Fitting a nanobody to the helix and strand of Gp65

This site on Gp65 asks a binder to handle several kinds of chemistry at once. A helix mixes charged, polar and oily side chains, and a nearby strand offers backbone hydrogen bonds. Covering the oily parts also takes water away from their polar neighbours, which then need new partners.

The Gp65 target sequence is: MGRSRYVVSAYLYFDLKDVADPVAKMAVRRNEALEGNRFIAFPGCPLEGIELEDGQIEMRFPRGEEIRTVLINWLMYWGTPFRVLP

The starting nanobody is: EVQLLESGGGEVQPGGSLRLSCAASGFKIGDHYSSWYRQAPGKQREWVSTIMESGSLYYAESVKGRFTISRDNAKNTLYLQMSSLRAEDTAVYYCATAVVRSSGGILDYTAYWGQGTLVTVKP

The two are predicted to dock like this:
Amino acid sequence: MGRSRYVVSAYLYFDLKDVADPVAKMAVRRNEALEGNRFIAFPGCPLEGIELEDGQIEMRFPRGEEIRTVLINWLMYWGTPFRVLP
Amino acid sequence: EVQLLESGGGEVQPGGSLRLSCAASGFKIGDHYSSWYRQAPGKQREWVSTIMESGSLYYAESVKGRFTISRDNAKNTLYLQMSSLRAEDTAVYYCATAVVRSSGGILDYTAYWGQGTLVTVKP
């Protein structure tokens, strides 16, 4: 819905309902006026995600290993299952 | 069945060394993202170190230069070599792996955790 039409990078998905309550309750949302994207930022997470209408959170899966490591560790720390669509 | 089992914890004097092991079963450790975490009593669990499937290594600032993460794919085991230990390194140490399963071009990741091994650095 708010994704780039010509996606050449892998994407990572998780369900908002699987996010631990302390983290989910501290999330900060902003809406982008141009494309209507519903951005969401979680404490300790290195990237913003896009909140999809079905309750999934979409993030790009970083190619840079350092930031990817931070993201994966954040998901593991909170026990959030995730999937990657390469 | 995926299992992770830590060992090698114990009591040590300040400045001492320990090597922690994490034996993996049900998956190949070298194909996955693996990390060490630790939790001191009354504190939040904190990240210590990560080894990527590529072999790239990352460390928390508090342990850089003192700890070395490694793995032995033939033994299917992850290691944490700890040296120059300090009282603040006292914690239960956990290994964790984000185990990937591929189906139809989709990569599903599930985190698995060991039960932990206690490291005590005497005052």
């Amino acid at each position: 819905m708010g994704r780039s039409r010509y996606v050449v990078s892998a994407y990572l998905y998780f369900d908002l309902k699987d996010v631990a309550d302390p983290v989910a309750k501290m999330a900060v949302r902003r809406n982008e006026a141009l494309e209507g994207n519903r951005f969401i930022a979680f404490p300790g997470c290195p990237l913003e995600g896009i909140e999809l209408e079905d309750g999934q959170i979409e993030m790009r899966f970083p190619r840079g290993e350092e930031i990817r490591t931070v993201l994966i560790n954040w998901l593991m720390y909170w026990g959030t299952p995730f999937r990657v669509l390469p | 069945e995926v299992q992770l089992l830590e060992s090698g914890g114990g009591e040590v004097q300040p400045g001492g060394s320990l090597r922690l092991s994490c034996a993996a079963s049900g998956f190949k450790i070298g194909d996955h993202y693996s990390s060490w975490y630790r939790q001191a009593p009354g504190k939040q669990r904190e990240w210590v170190s990560t080894i990527m499937e590529s072999g790239s290594l990352y460390y928390a600032e508090s342990v850089k230069g003192r700890f070395t993460i490694s793995r032995d794919n033939a033994k299917n085991t992850l290691y944490l070599q700890m040296s120059s230990l300090r009282a603040e390194d006292t914690a239960v140490y956990y290994c964790a792996t984000a185990v990937v399963r591929s189906s139809g071009g989709i990569l599903d990741y599930t985190a698995y955790w060991g039960q932990g091994t206690l490291v005590t650095v005497k005052p």

All structures and outcomes here are computed, not measured. Numbering runs sequentially along each chain, without an antibody scheme. Each trial edits the best nanobody so far, called the template, often in its binding loops, CDR1 to CDR3.

Trial 1 changes S to D at position 56 in CDR2, where serine hydrogen bonds to target E65. Predicted affinity stands far below the template's. No reliable pose emerges, plausibly because the two negative charges repel.

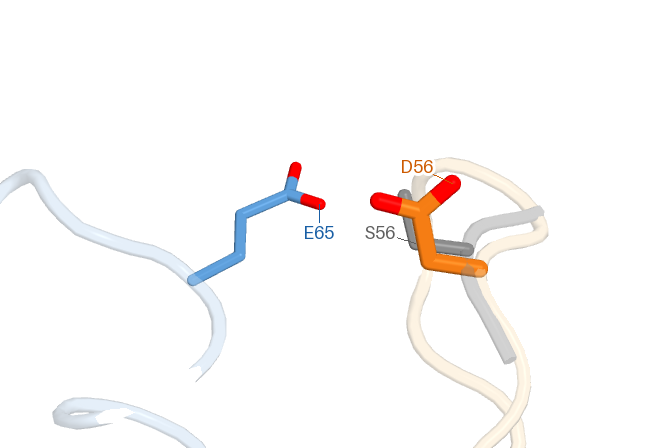
S to D at position 56, with the old side chain gray, the new one orange and target E65 blue. Each close-up shows one of several predicted models, with close polar atoms joined by dashes; the description keeps to bonds found in a majority of the models.

Trial 2 combines Y to H at position 58 with A to Y at position 111. The CDR2 tyrosine rests against target E65, E66 and T69, and the CDR3 alanine against M76. The variant's computed affinity is lower, and its placement is uncertain. A ring may be too bulky at 111, though either edit could be responsible.

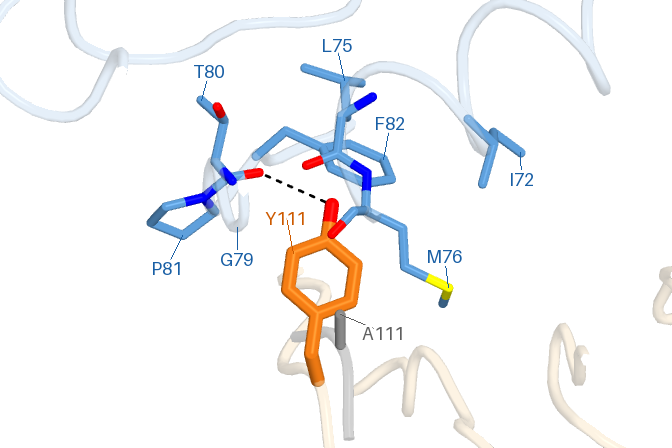
A to Y at position 111, near target L75, M76, G79 and F82.

Trial 3 changes L to A at position 107 in CDR3, whose backbone hydrogen bonds to that of target V84. Modelled binding is weaker, with no dependable pose. Alanine can make the same backbone bond, so that contact does not explain the loss.

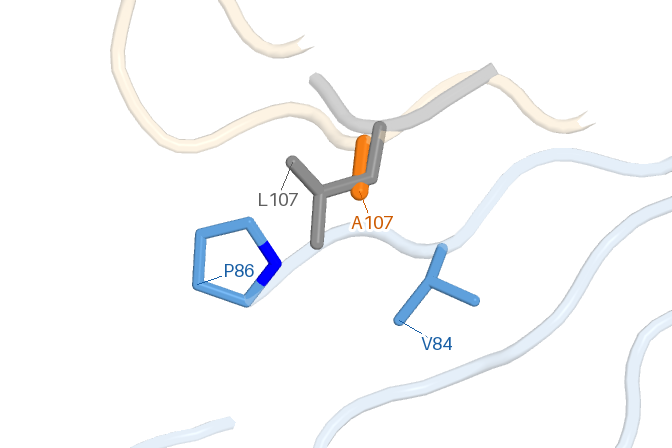
L to A at position 107, beside target V84 and P86.

Trial 4 pairs K to T at position 28, a CDR1 site with no steady target contact, with L to E at position 107, opposite target V84. Predicted affinity turns out higher, and both edits enter the template. T28 still has no steady partner, and E107 keeps the backbone bond. The more negative overall charge might help, but the contacts reveal no cause and neither edit can take the credit.

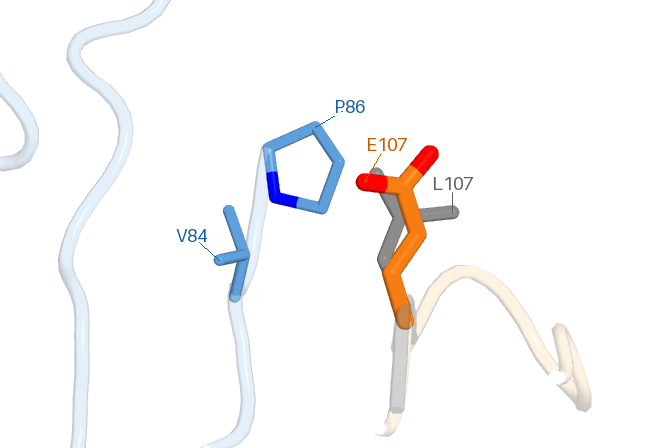
L to E at position 107, beside target V84 and P86.

Trial 5 makes Y to D at position 33 and T to N at position 50. In the template, the CDR1 tyrosine lies against target R68 and I72, while the CDR2 threonine touches T69 and hydrogen bonds to N73. Expected affinity falls far below the template's. The pose is unresolved, but the edits may uncover oily I72 or disturb the bond to N73.

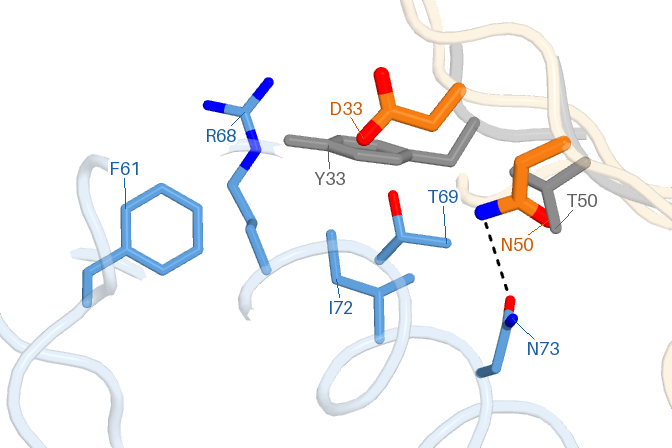
Y to D at position 33 and T to N at position 50, near target R68, T69, I72 and N73.

Trial 6 changes I to E at position 106, where CDR3 presses against target R83 and L85. Computed affinity is much lower, and the nanobody has no convincing placement. Although glutamate could pair with arginine, this spot seems to prefer a hydrocarbon surface.

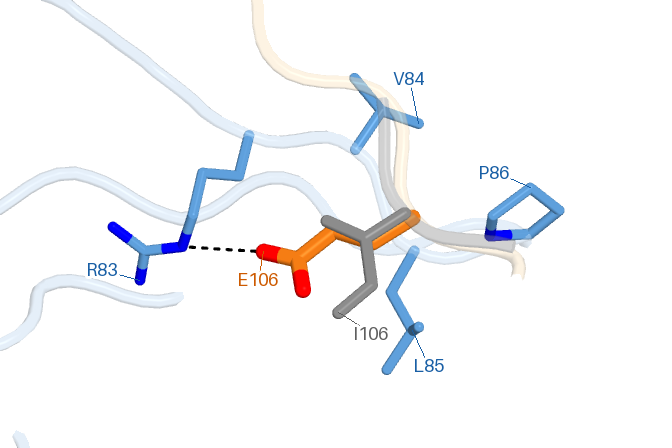
I to E at position 106, beside target R83 and L85.

Trial 7 combines S to D at position 54 with E to Q at position 107. The CDR2 serine hydrogen bonds to target E65, and the glutamate's backbone to V84. Predicted binding is much weaker, without a trustworthy pose. Another acid beside E65 is a likely cause, though the edit at 107 may contribute.

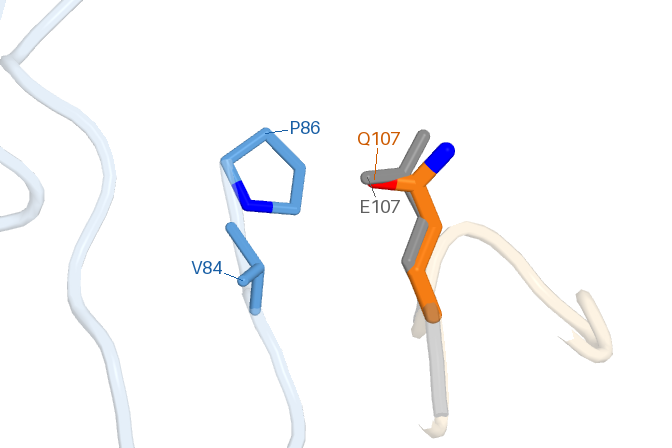
E to Q at position 107, beside target V84 and P86.

Trial 8 makes M to R at position 52 and T to I at position 97. The CDR2 methionine leans on target E65, and the CDR3 threonine grazes M76. Modelled affinity turns out lower, and the new contacts are uncertain. Either larger side chain may fit poorly, despite arginine's attraction to E65.

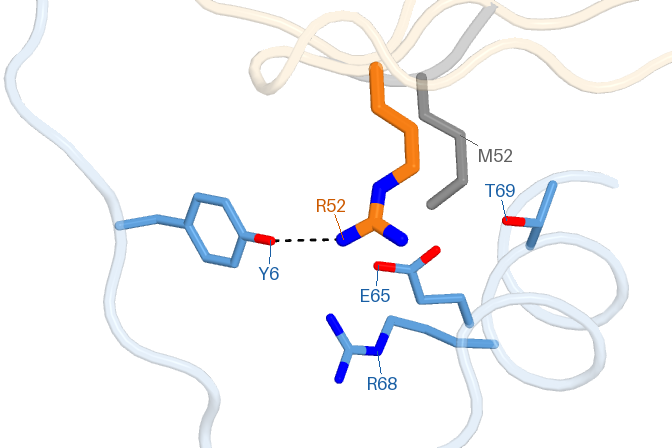
M to R at position 52, near target E65, R68 and T69.

Trial 9 changes Y to R at position 33, replacing the ring that meets target R68 and I72. Predicted affinity stands far below the template's. No clear pose forms, perhaps because arginine repels R68 and covers I72 poorly.

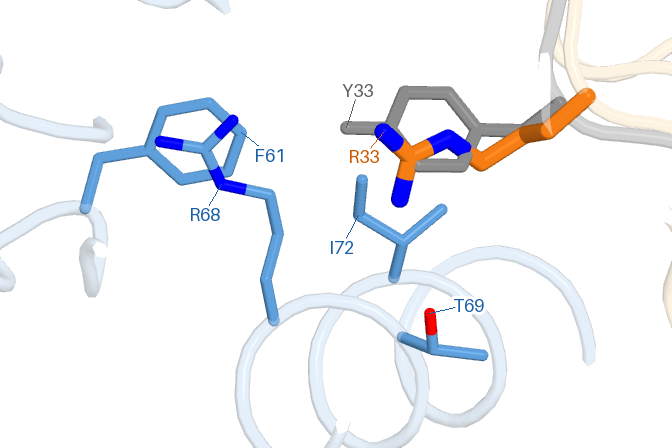
Y to R at position 33, near target R68 and I72.

Trial 10 pairs Y to S at position 58 with T to V at position 110. The tyrosine spans target E65, E66 and T69, while the CDR3 threonine brushes P81. Computed affinity is similar, so the template stays. S58 only skims T69, V110 still brushes P81, and binder D108 gains a salt bridge to target R83. The ring may be dispensable, or the bridge may offset its loss.

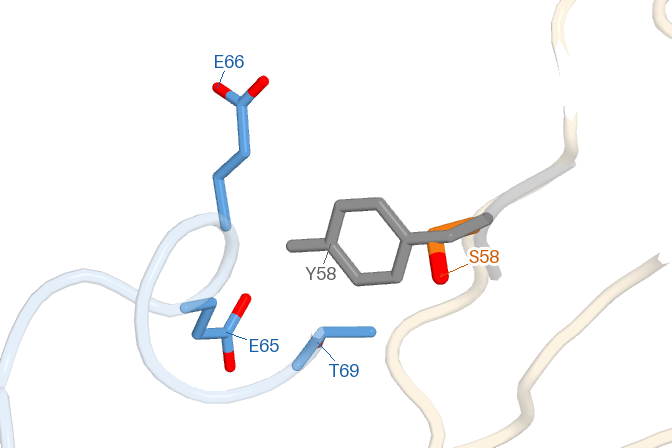
Y to S at position 58, beside target E65, E66 and T69.

Trial 11 changes Y to L at position 109. This CDR3 tyrosine shares a backbone hydrogen bond with target F82 and lies against F82 and V84. Modelled binding is much weaker, with no secure pose. An oily side chain alone appears unable to replace the broad aromatic ring.

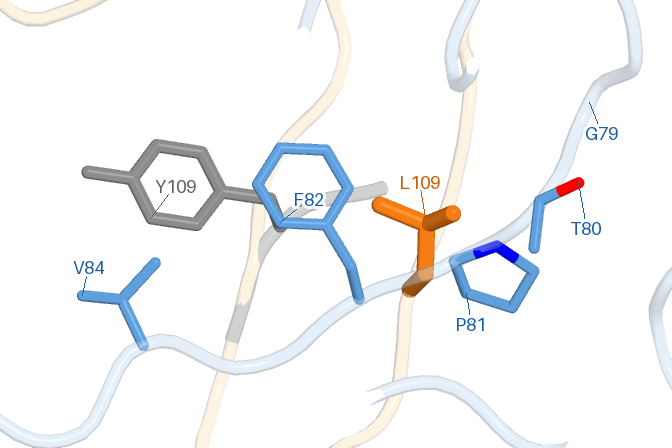
Y to L at position 109, laid onto the template's pose near target F82 and V84.

Trial 12 changes A to Y at position 96, at the base of CDR3, where alanine just reaches target M76. Expected affinity turns out far lower. The complex is poorly defined, and the likeliest reading is that a ring has no room here.

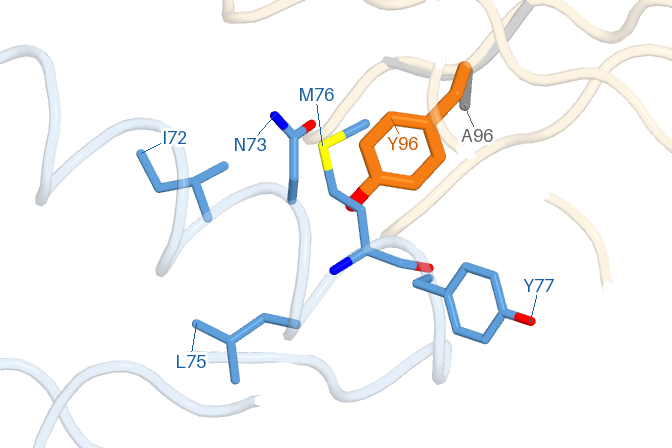
A to Y at position 96, laid onto the template's pose near target N73, M76 and Y77.

Trial 13 changes Y to T at position 109, again replacing the ring against target F82 and V84. Predicted affinity sits far below the template's, and no firm pose results. Together with leucine, this suggests that the ring's packing supports the backbone pairing.

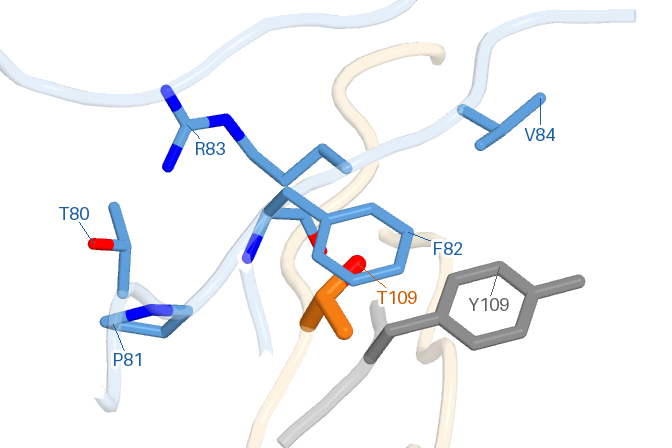
Y to T at position 109, laid onto the template's pose near target F82 and V84.

Trial 14 combines S to R at position 103, a CDR3 site without a steady target partner, and I to E at position 106, against target R83 and L85. Computed affinity is much lower, with the placement in doubt. The edit at 106 does comparable damage alone, so it probably accounts for the result.

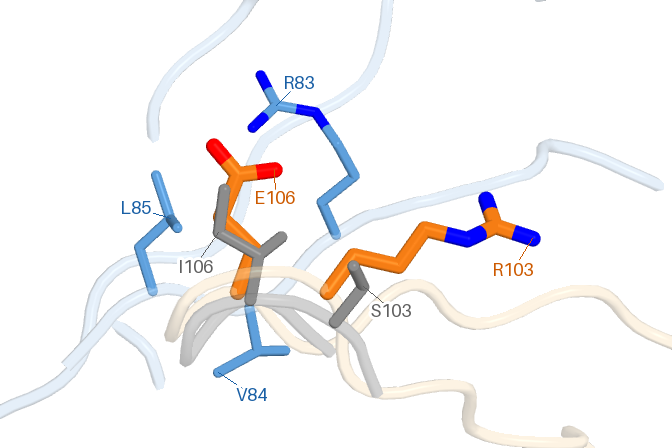
I to E at position 106 and S to R at position 103, with target R83, V84 and L85.

Trial 15 changes S to Y at position 35 in CDR1, where serine hydrogen bonds to target N73. Modelled binding is much weaker, and the contacts cannot be assigned reliably. Tyrosine keeps a hydroxyl but probably carries it too far out and crowds the helix.

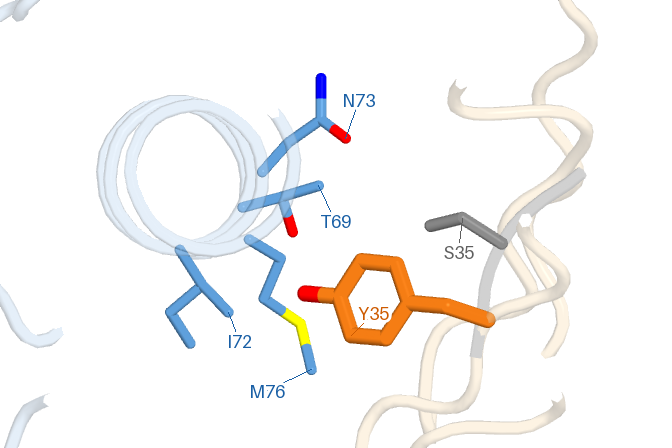
S to Y at position 35, near target I72, N73 and M76.

Trial 16 changes M to T at position 52, where methionine rests on target E65. Predicted affinity turns out far higher, and the edit joins the template. T52 both touches E65 and hydrogen bonds to it, while binder framework residue W113 gains a hydrogen bond to the backbone of target M76. A short hydroxyl donor seems to suit this acid better than a long, flexible chain.

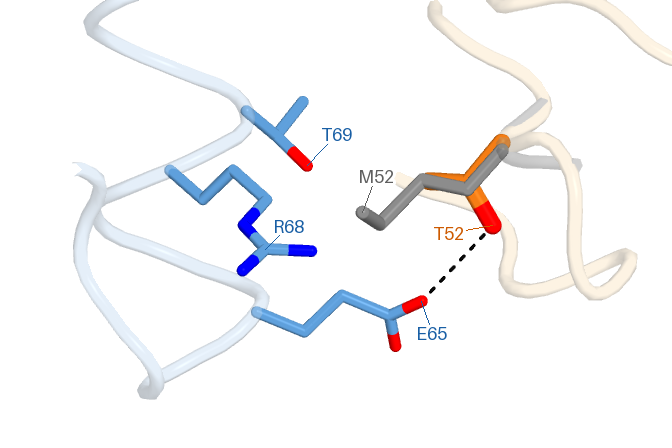
M to T at position 52, near target E65, R68 and T69.

Trial 17 changes S to M at position 35, replacing the hydroxyl bonded to target N73. Expected affinity stands below the new template's. M35 reaches target M76, but the binder loses Y33's contact with T69 and the hydrogen bonds from Y37 to N73 and W113 to M76. The added oily contact apparently cannot repay the disrupted polar network.

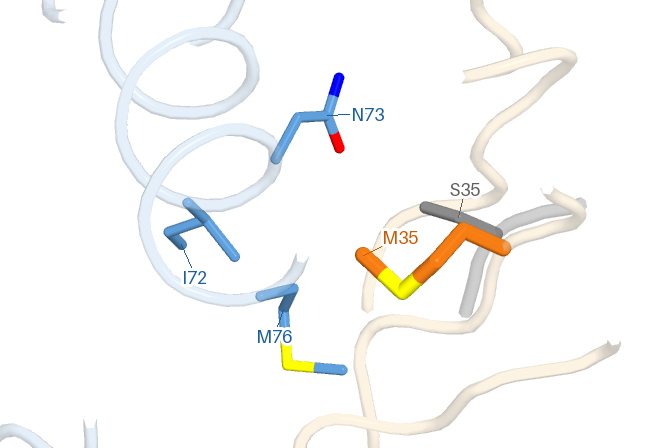
S to M at position 35, near target I72, N73 and M76.

Trial 18 changes T to L at position 97, which lightly touches target M76. Computed affinity is much lower. Leucine also only grazes M76, while binder W113 loses both its bond to that residue's backbone and its packing against target Y77. The extra bulk may displace the tryptophan.

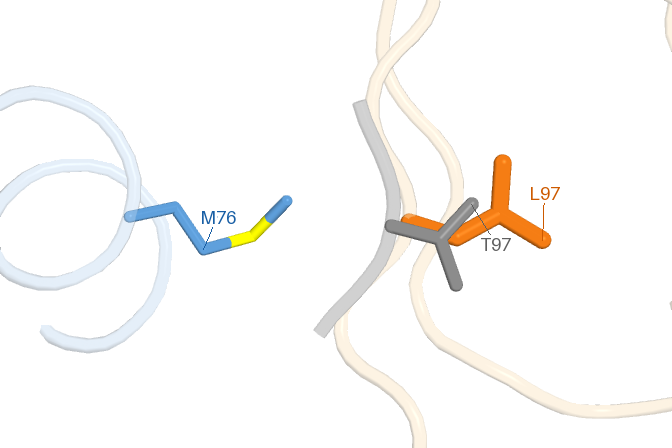
T to L at position 97, beside target M76.

Trial 19 changes A to V at position 111, where alanine sits against target M76. Predicted binding is stronger, and the edit is kept. V111 meets both M76 and G79, and binder A98 gains contact with target F82, although T52 no longer packs against E65. Valine seems to fill a modest space that tyrosine may overfill.

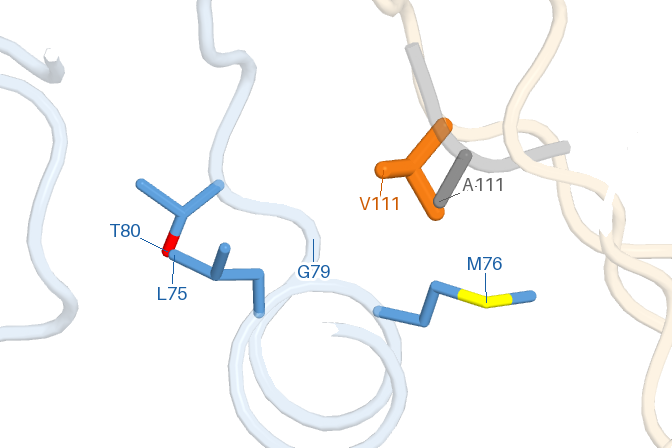
A to V at position 111, near target M76 and G79.

The best design overall carries K to T at position 28, M to T at position 52, L to E at position 107 and A to V at position 111. It is predicted to bind far better than the start.

Its sequence is: EVQLLESGGGEVQPGGSLRLSCAASGFTIGDHYSSWYRQAPGKQREWVSTITESGSLYYAESVKGRFTISRDNAKNTLYLQMSSLRAEDTAVYYCATAVVRSSGGIEDYTVYWGQGTLVTVKP

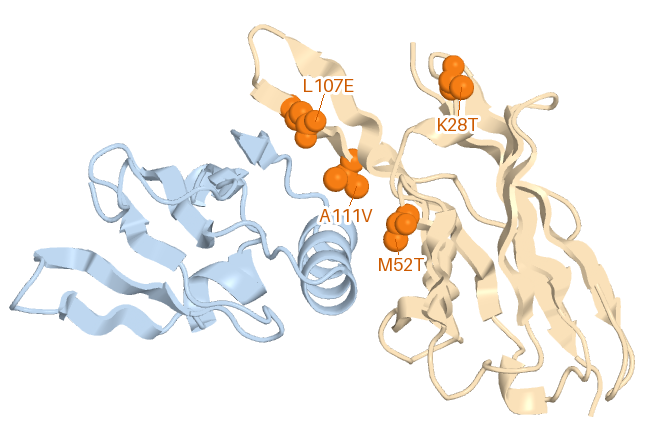
The final complex, with Gp65 pale blue, the nanobody pale orange and side chains that differ from the start as orange spheres.

Along the helix, the predictions favor small, neutral hydrogen bond donors: binder T52, S54 and S56 around target E65, although T52 makes no steady contact in the final model. Target N73 is served by binder S35, T50 and framework Y37, with W47 packed alongside. Binder Y33 covers target I72, while V111 and W113 meet M76, and Y37, R45 and W113 gather around Y77.

Along the strand, they favor backbone pairing from binder positions 107 and 109, with an aromatic ring at 109 and an oily side chain at 106. They argue against acids beside target E65, charged replacements at binder positions 33 and 106, and added bulk at 35, 96 or 97, where even a modest contact may leave little room to grow.